A binder for this SUF system NifU family Fe-S cluster assembly protein, from the PVC group, faces a problem of mixed chemistry. The site spreads over helices, loops and a little strand, with aromatic and sulfur-containing side chains lying among charged ones. Covering nonpolar surface is generally favorable, but burying a polar group without a partner is costly, so each binder side chain must suit its immediate neighbors.

The target sequence, possibly one domain of the protein, is: MRSPSEDPYTDAVMRHFRNPRHRRPVPPGEALAEENNPLCGDRIRVTLRLADGVVRGLEYDICGCALSTASASMMSCILNGKTPAEVRRLTALFQRLVAGGEISGKERSELGEVVAFQQIRSYPVRRKCALLPWRALEKALATLDRPAGRGSSKEAGG

The starting design, an 88-residue minibinder, is: VKIDRYFARLNRRLRRLPDEERREVEELLEDMYRHLRRVEERLRLRPGGENGEEEEEMFEEFVTETFHEILFFIRRQAARRRRRRRRW

The predicted pose of the binder on its target:
């Protein structure tokens, strides 16, 4: 069920669609993760590094729609400088927001501009567009937690 | 075919907007048109019909939802124009 007077193209979403932050080409070999939306074929590649326990250099290469592009841009702004635990918590919060769940005033403050995606609750098909960048980031963080195939300078850490 | 019909209708409505509001909608329309066309091509080039009919039905629903979203956005831009005029 959708409100006839409501659409997801808020001012914040449109700003980020027109001028995406932290977007650049990310070749497959550089990407820590790639995600696809099977409904519309959106694709995103993400890269980042962990420095001092927080996300640094979060960048992405997206071939998608205005909503997935804006979501990736906002994600990159809010999640750079966060720990992996904070990323997981804010991702779960965002999932609740776009599903129409309750969000406290403190939680809205933590999401910042991302609350602009609240309108997507009326468009279930669009939830996957909005979530795509966040899922890619979670996958990239999971890749960094796994030591498989990674060259290490010391074995004593084992 | 369906994508072109929807976008022809949206473009006709878009022409009635003032230049500033029209530019905002034009950027969105161009992006969404290219995106939907790319997905449509991907579905037609995909080998095998394993989930092809299901994906095609989901894509048609997605196109229809996109049309309604943008139509509402155009209507909202027109309403912003009227409010700006009343401030004078």
């Amino acid at each position: 069920m959708r409100s006839p007077s409501e659409d997801p193209y808020t001012d914040a979403v449109m700003r980020h669609f027109r001028n995406p932050r932290h977007r650049r080409p990310v070749p497959p070999g550089e990407a820590l993760a790639e995600e696809n939306n099977p409904l519309c074929g959106d694709r995103i590649r993400v890269t980042l590094r962990l420095a001092d326990g927080v996300v640094r250099g979060l960048e992405y290469d997206i071939c998608g729609c205005a909503l997935s592009t804006a979501s990736a841009s906002m994600m990159s702004c809010i999640l750079n400088g966060k720990t992996p635990a904070e990323v997981r918590r804010l991702t779960a919060l965002f999932q609740r927001l776009v599903a129409g769940g309750e969000i406290s005033g403190k939680e809205r403050s933590e999401l910042g501009e991302v609350v602009a995606f609240q309108q997507i609750r009326s468009y279930p098909v669009r939830r996957k567009c909005a979530l795509l960048p966040w899922r890619a980031l979670e996958k990239a963080l999971a890749t960094l937690d796994r030591p498989a195939g990674r060259g290490s300078s010391k074995e004593a850490g084992g | 075919v369906k994508i072109d019909r929807y976008f022809a209708r949206l473009n006709r409505r878009l022409r009635r907007l003032p230049d500033e509001e029209r530019r905002e909608v034009e950027e969105l329309l161009e992006d969404m048109y290219r995106h939907l066309r790319r997905v449509e091509e991907r579905l037609r080039l995909r080998p095998g019909g394993e989930n092809g009919e299901e994906e095609e039905e989901m894509f048609e629903e997605f196109v229809t939802e996109t049309f309604h979203e943008i139509l509402f956005f155009i209507r909202r831009q027109a309403a912003r124009r009227r409010r700006r005029r009343r401030r004078w």

All structures and binding effects described here are computed predictions, not measurements.

The starting design meets the target with its second helix, which runs past target Phe17, Cys40 and Cys65, and its third, which passes target Tyr9 and Arg126. It serves as the initial lead. Each candidate is made from the current lead and compared with it, and substitutions always refer to the binder.

Owing to Phe73→Asp, the complex is predicted to weaken greatly. In the lead, this ring on the third helix rests against target Asp7, Tyr9 and Met14. The candidate has no reliable pose, but aspartate plausibly removes nonpolar cover while bringing a negative charge near target Asp7. Phe73 stays.

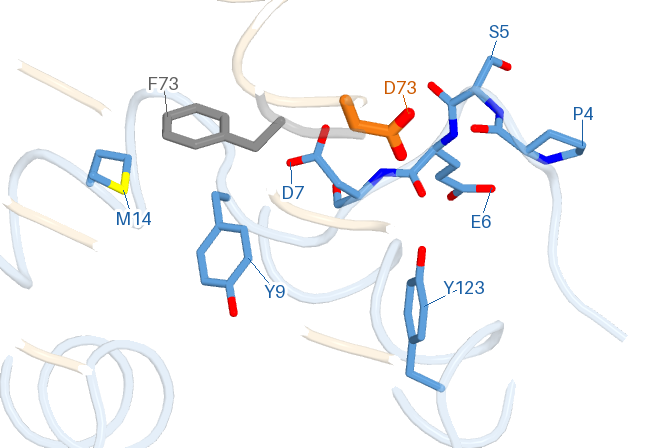
Phe73→Asp laid onto the lead's pose near target Asp7, Tyr9 and Met14, with the old side chain gray, the new one orange and target residues blue. These views use one predicted model apiece and draw its polar contacts as dashes; only those that persist from model to model count as bonds in the text.

With Glu65→Gln and Glu69→Met, both on the third helix, the modelled association improves. Binder residue 65 trades a salt bridge to target Arg2 for packing on target Tyr123 and Val125 and a hydrogen bond to the Val125 backbone. Residue 69 gives up its hydrogen bond to target Tyr9 and salt bridge to Arg126, but still lies against both, along with Pro8 and Tyr123, and now reaches Leu67. These largely nonpolar surroundings may suit methionine better than a carboxylate, although neither substitution is tested alone. The pair is carried forward.

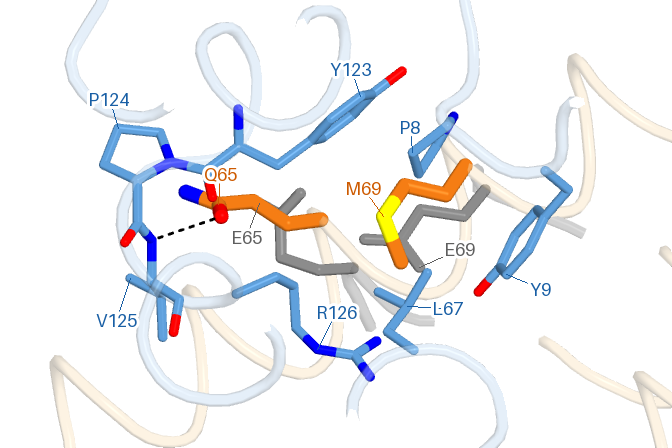
Glu65→Gln and Glu69→Met with target Pro8, Tyr9, Leu67, Tyr123, Val125 and Arg126.

The candidate combining Leu28→Arg, Arg38→Trp and Met58→Phe is judged far worse in predicted binding. In the lead, binder Leu28 lies against target Tyr9, binder Arg38 pairs with target Asp42, and binder Met58 grazes target Leu39 and Val125. No dependable pose emerges. A charge in a nonpolar spot, a lost salt bridge and added bulk are all possible causes, and the lead is unchanged.

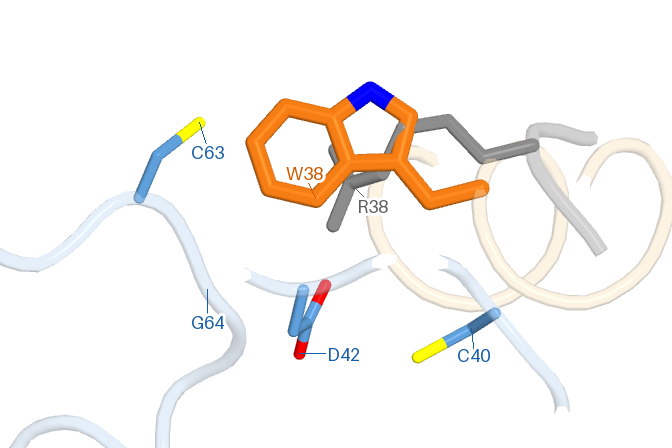
Arg38→Trp laid onto the lead's pose near target Cys40, Asp42, Cys63 and Gly64.

The Met58→Leu candidate's affinity is estimated to be close to that of the current lead. Leucine settles against target Leu39, which methionine only brushes. The closer nonpolar contact brings no evident gain, and the lead keeps Met58.

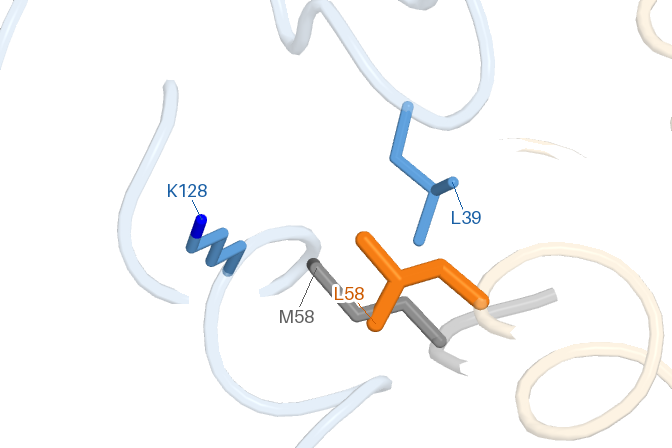
Met58→Leu with target Leu39 and Lys128.

Owing to Ile70→Leu, the predicted complex strengthens. Isoleucine on the third helix scarcely reaches target Tyr9, whereas leucine packs against it, although binder Asp31 loses contact with target Cys65. The two side chains are isomers, so shape is the likely explanation: leucine branches farther from the backbone, which may place its methyl groups better against the ring. This candidate becomes the lead.

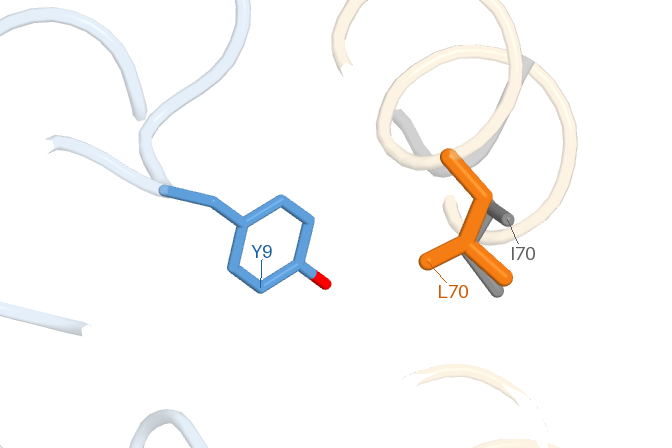
Ile70→Leu with target Tyr9.

With Phe72→Leu, the modelled association seems to hold. Either side chain lies against Ser5 and Glu6 in the loop near the target's amino terminus, suggesting that this contact does not require an aromatic ring. The lead retains Phe72.

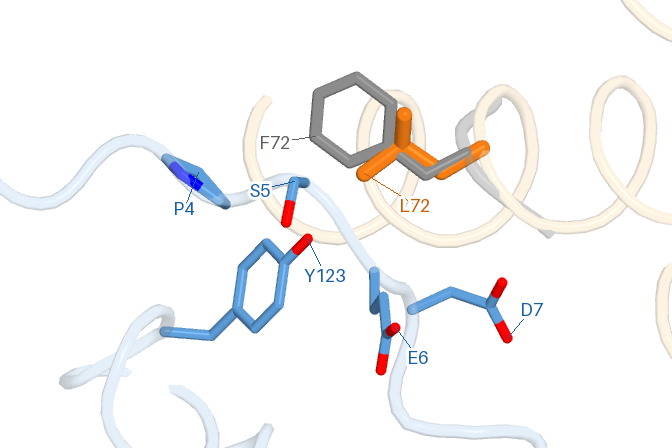
Phe72→Leu with target Pro4, Ser5, Glu6 and Asp7.

The Phe62→Met candidate is judged to bind better in the prediction. The ring on the third helix touches target Leu39, Val125, Arg126 and Cys129, while methionine keeps only Val125 and Arg126. Elsewhere, binder Arg42 gains contact with target Cys40 and binder Met69 loses target Tyr9. The contacts alone do not explain the gain, though a slimmer, flexible side chain may let the helices seat more comfortably. Met62 joins the lead.

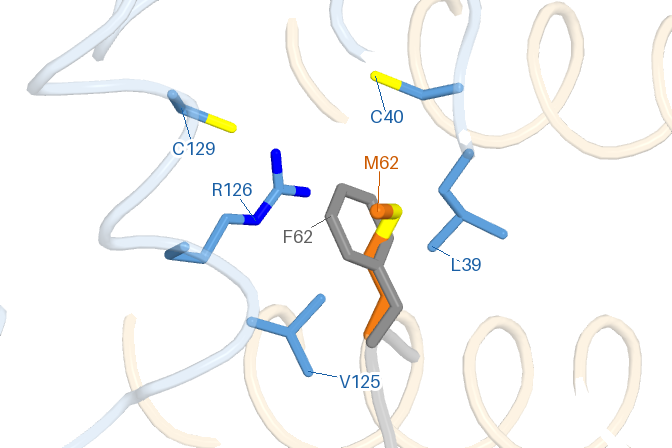
Phe62→Met with target Leu39, Cys40, Val125, Arg126 and Cys129.

The Leu28→Glu candidate's affinity is estimated to be far lower than that of the current lead. From the second helix, leucine covers a hydrophobic patch formed by target Tyr9, Met14 and Phe17. Glutamate yields no trustworthy pose, probably because a carboxylate pressed into this patch would lose its water with little compensation. The same reasoning fits the earlier candidate containing Arg28, and Leu28 stays.

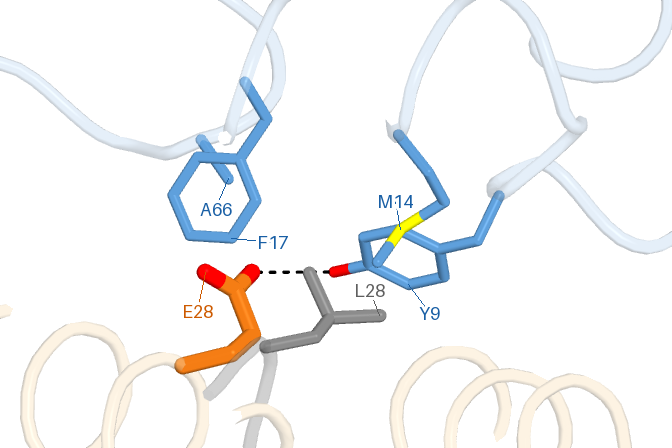
Leu28→Glu with target Tyr9, Met14, Phe17 and Ala66.

Owing to Phe73→Ile, the complex is expected to weaken sharply. Isoleucine keeps target Tyr9 and picks up Thr10, but loses Asp7 and Met14. The disturbance spreads, as binder Leu28 leaves target Tyr9 and Phe17 and binder Met69 leaves target Pro8. Taken with the aspartate result, this suggests that position 73 needs the reach and flat face of a ring, beyond simple hydrophobicity. The substitution is discarded.

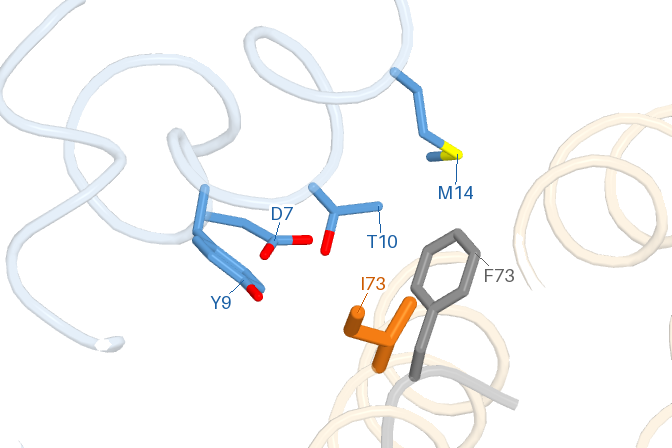
Phe73→Ile with target Asp7, Tyr9, Thr10 and Met14.

With Gln65→Asn and Met69→Arg, the predicted association deteriorates severely. No pose is reliable enough to show new contacts. Asparagine may be too short to reach the target Val125 backbone, while arginine would put a positive charge beside target Leu67 and Arg126, where methionine fits. Either could be responsible, and neither is kept.

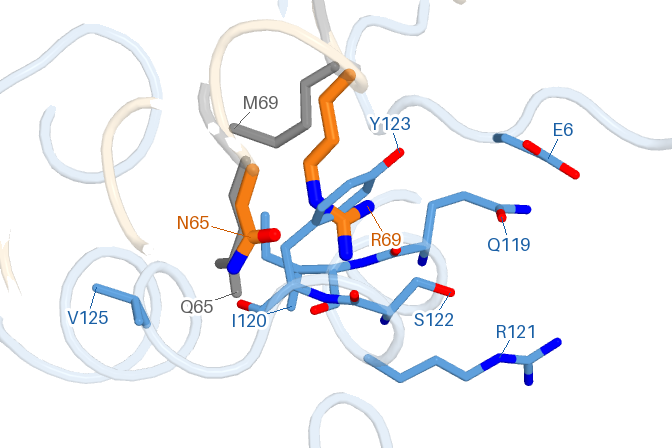
Gln65→Asn and Met69→Arg laid onto the lead's pose near target Ile120, Tyr123 and Val125.

The candidate with Glu27→Pro and His35→Ser is judged far worse in computed binding. On the lead's second helix, Glu27 forms a salt bridge with target Arg18, and His35 lies against target Cys40 and Cys65 while hydrogen bonding to target Asp42. The candidate's placement is uncertain. Proline removes the charge and tends to disrupt a helix, and serine is probably too small to stand in for histidine. The lead stands.

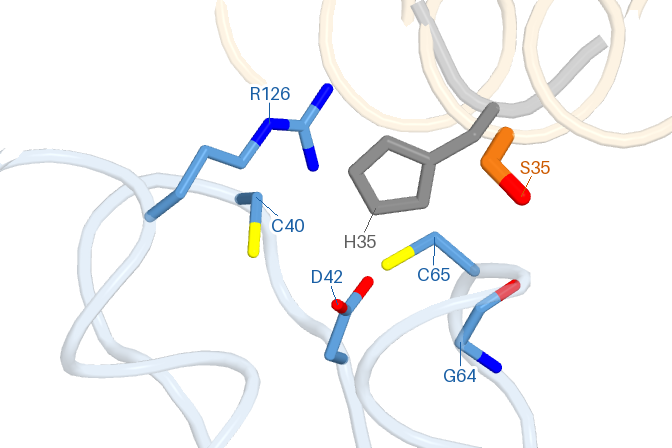
His35→Ser laid onto the lead's pose near target Cys40, Asp42 and Cys65.

For His35→Gln with Thr66→Asp, affinity is estimated to be much lower than the current lead's. Glutamine keeps the target cysteine contacts and hydrogen bonds to target Asp42 and Arg126, while binder Asp66 turns threonine's hydrogen bond with Arg126 into a salt bridge. However, binder Arg38 loses its bond to the target Gly64 backbone, and binder Arg42 and Phe72 lose contact with target Cys40 and Glu6, respectively. The new polar pairings may not repay the cost of burying a charge or removing the histidine ring. Both substitutions are set aside.

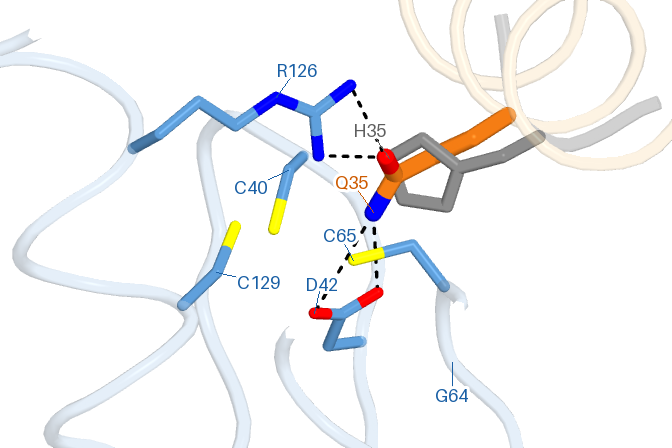
His35→Gln with target Cys40, Asp42, Cys65 and Arg126.

Owing to Val39→Thr, Met58→Leu and Gln65→Glu together, the modelled complex strengthens. Binder residues 39 and 58 keep their partners, target Cys40 and Leu39. The restored Glu65 holds glutamine's contacts and adds packing and a backbone hydrogen bond with target Arg126. Binder Leu43 also reaches target Leu39, and binder Met69 regains target Tyr9. A carboxylate accepts backbone hydrogen bonds well, and Leu58 alone made little difference earlier, but the credit cannot be assigned to one change. All three enter the lead.

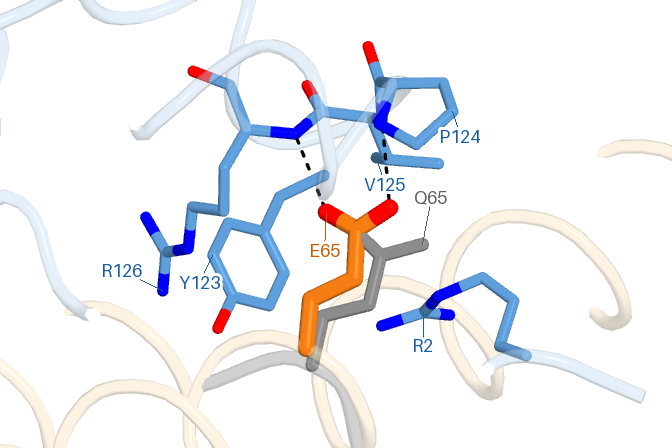
Gln65→Glu with target Arg2, Tyr123, Val125 and Arg126.

With Met62→Ile, Glu65→Gln and Arg80→Lys, the predicted association deteriorates greatly. Binder residues 62 and 65 both lose target Arg126, and residue 65 no longer hydrogen bonds to the target backbone. Lys80 only grazes target Asp11, with which arginine forms a salt bridge. Since Gln65 served in earlier leads, the branched isoleucine or shorter lysine may contribute, though their effects are not separated. The lead is unchanged.

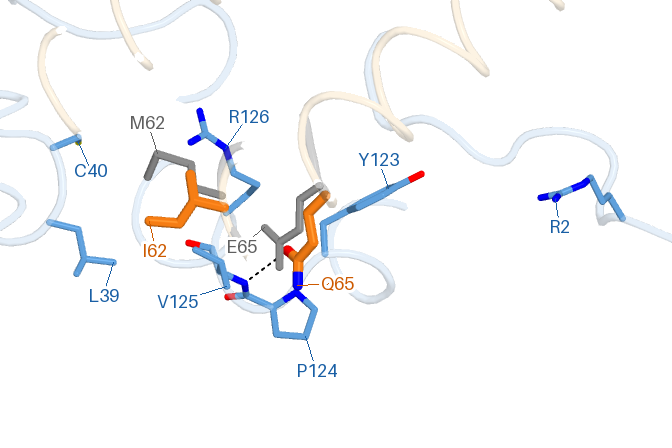
Met62→Ile and Glu65→Gln with target Leu39, Tyr123, Val125 and Arg126.

The candidate with Leu28→Ile and Met69→Phe is judged worse in predicted binding. Ile28 keeps target Met14 and Phe17 but exchanges Tyr9 for Ala66. Phe69 keeps target Leu67 and Tyr123 but loses Pro8, Tyr9 and Arg126. Both substitutions preserve hydrophobicity, yet both withdraw from target Tyr9, which points to poorer shape matching. Neither is adopted.

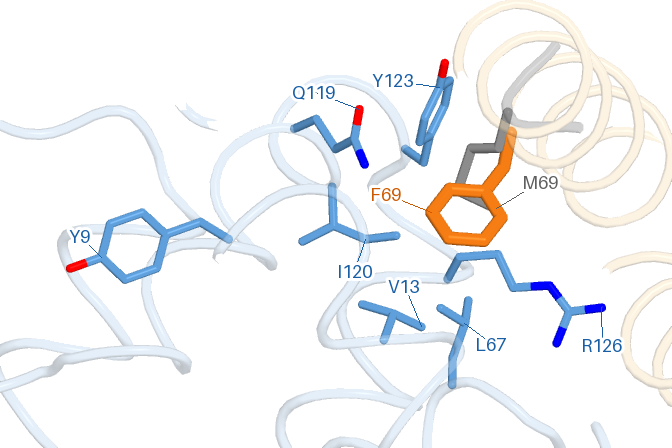
Met69→Phe with target Tyr9, Leu67, Tyr123 and Arg126.

The Arg82→Ala candidate's affinity is estimated to be about equal to the current lead's. Neither side chain at this third-helix position makes lasting contact with the target, which probably explains the indifference. The lead keeps Arg82.

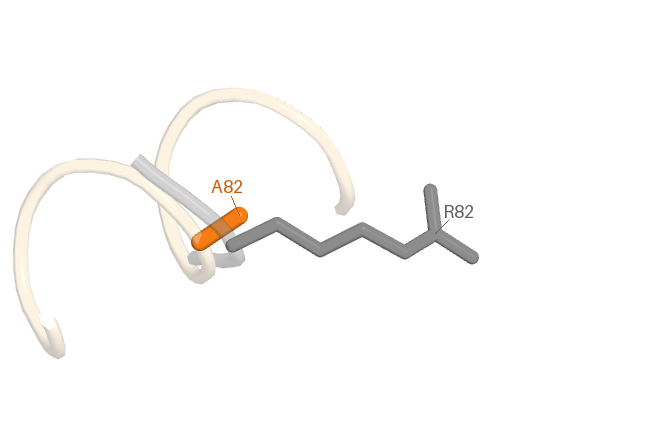
Arg82→Ala, with no target residue close enough to be drawn.

Owing to Met62→Trp, the complex is predicted to weaken. Tryptophan retains target Leu39, Val125 and Arg126 and adds Cys40 and Cys129. Elsewhere, binder His35 and Arg38 lose hydrogen bonds to target Arg126 and Gly64, binder Met69 loses target Tyr9, and binder Glu24 approaches the like charge of target Asp11. As with phenylalanine, a bulky ring may make local contacts at the expense of the overall fit. Met62 stays.

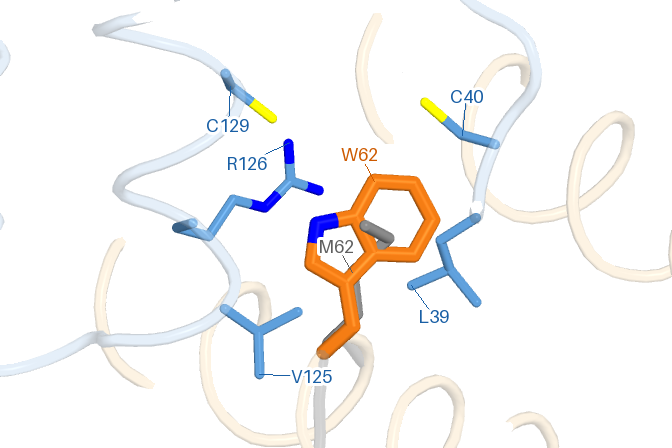
Met62→Trp with target Leu39, Cys40, Val125, Arg126 and Cys129.

The best design overall is therefore the lead carrying Val39→Thr, Met58→Leu, Phe62→Met, Glu69→Met and Ile70→Leu, with position 65 back at its original glutamate. It has a confidently modelled interface and is predicted to bind far better than the starting design.

Its sequence is: VKIDRYFARLNRRLRRLPDEERREVEELLEDMYRHLRRTEERLRLRPGGENGEEEEELFEEMVTETFHMLLFFIRRQAARRRRRRRRW

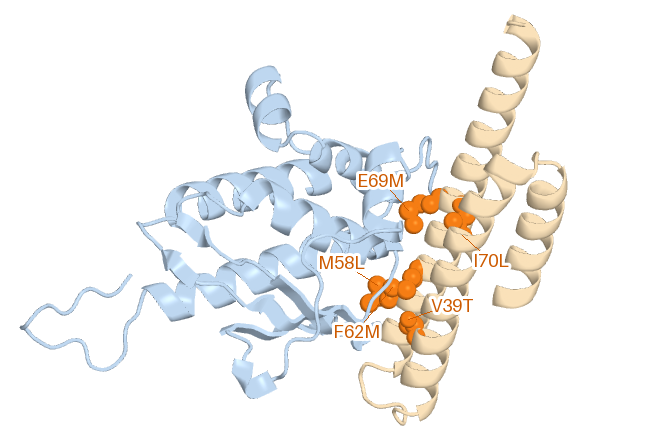
The final complex, with the target pale blue, the binder pale orange and side chains that differ from the start as orange spheres.

The predictions favor well-shaped nonpolar cover around target Tyr9 and its neighbors Met14, Phe17 and Leu67. On the binder, this means leucine at 28 and 70, phenylalanine at 73 and, on evidence from combined substitutions, methionine at 69. Beside target Val125 and Arg126, flexible methionine at binder position 62 is preferred to a large ring. Positions 58 and 72 tolerate leucine, and position 82 accepts alanine.

Polar contacts complete the favored interface, although none is tested in isolation. Binder Glu65 hydrogen bonds to the backbone of target Val125 and Arg126, binder His35 and Thr66 engage target Arg126, and His35 also bonds to target Asp42. Binder Glu27 and Arg80 pair with target Arg18 and Asp11. The predictions argue against charge at binder positions 28 and 73, and probably 69, against isoleucine in place of the ring at 73, and against bulk at 62 that gains contacts locally while loosening the rest of the interface.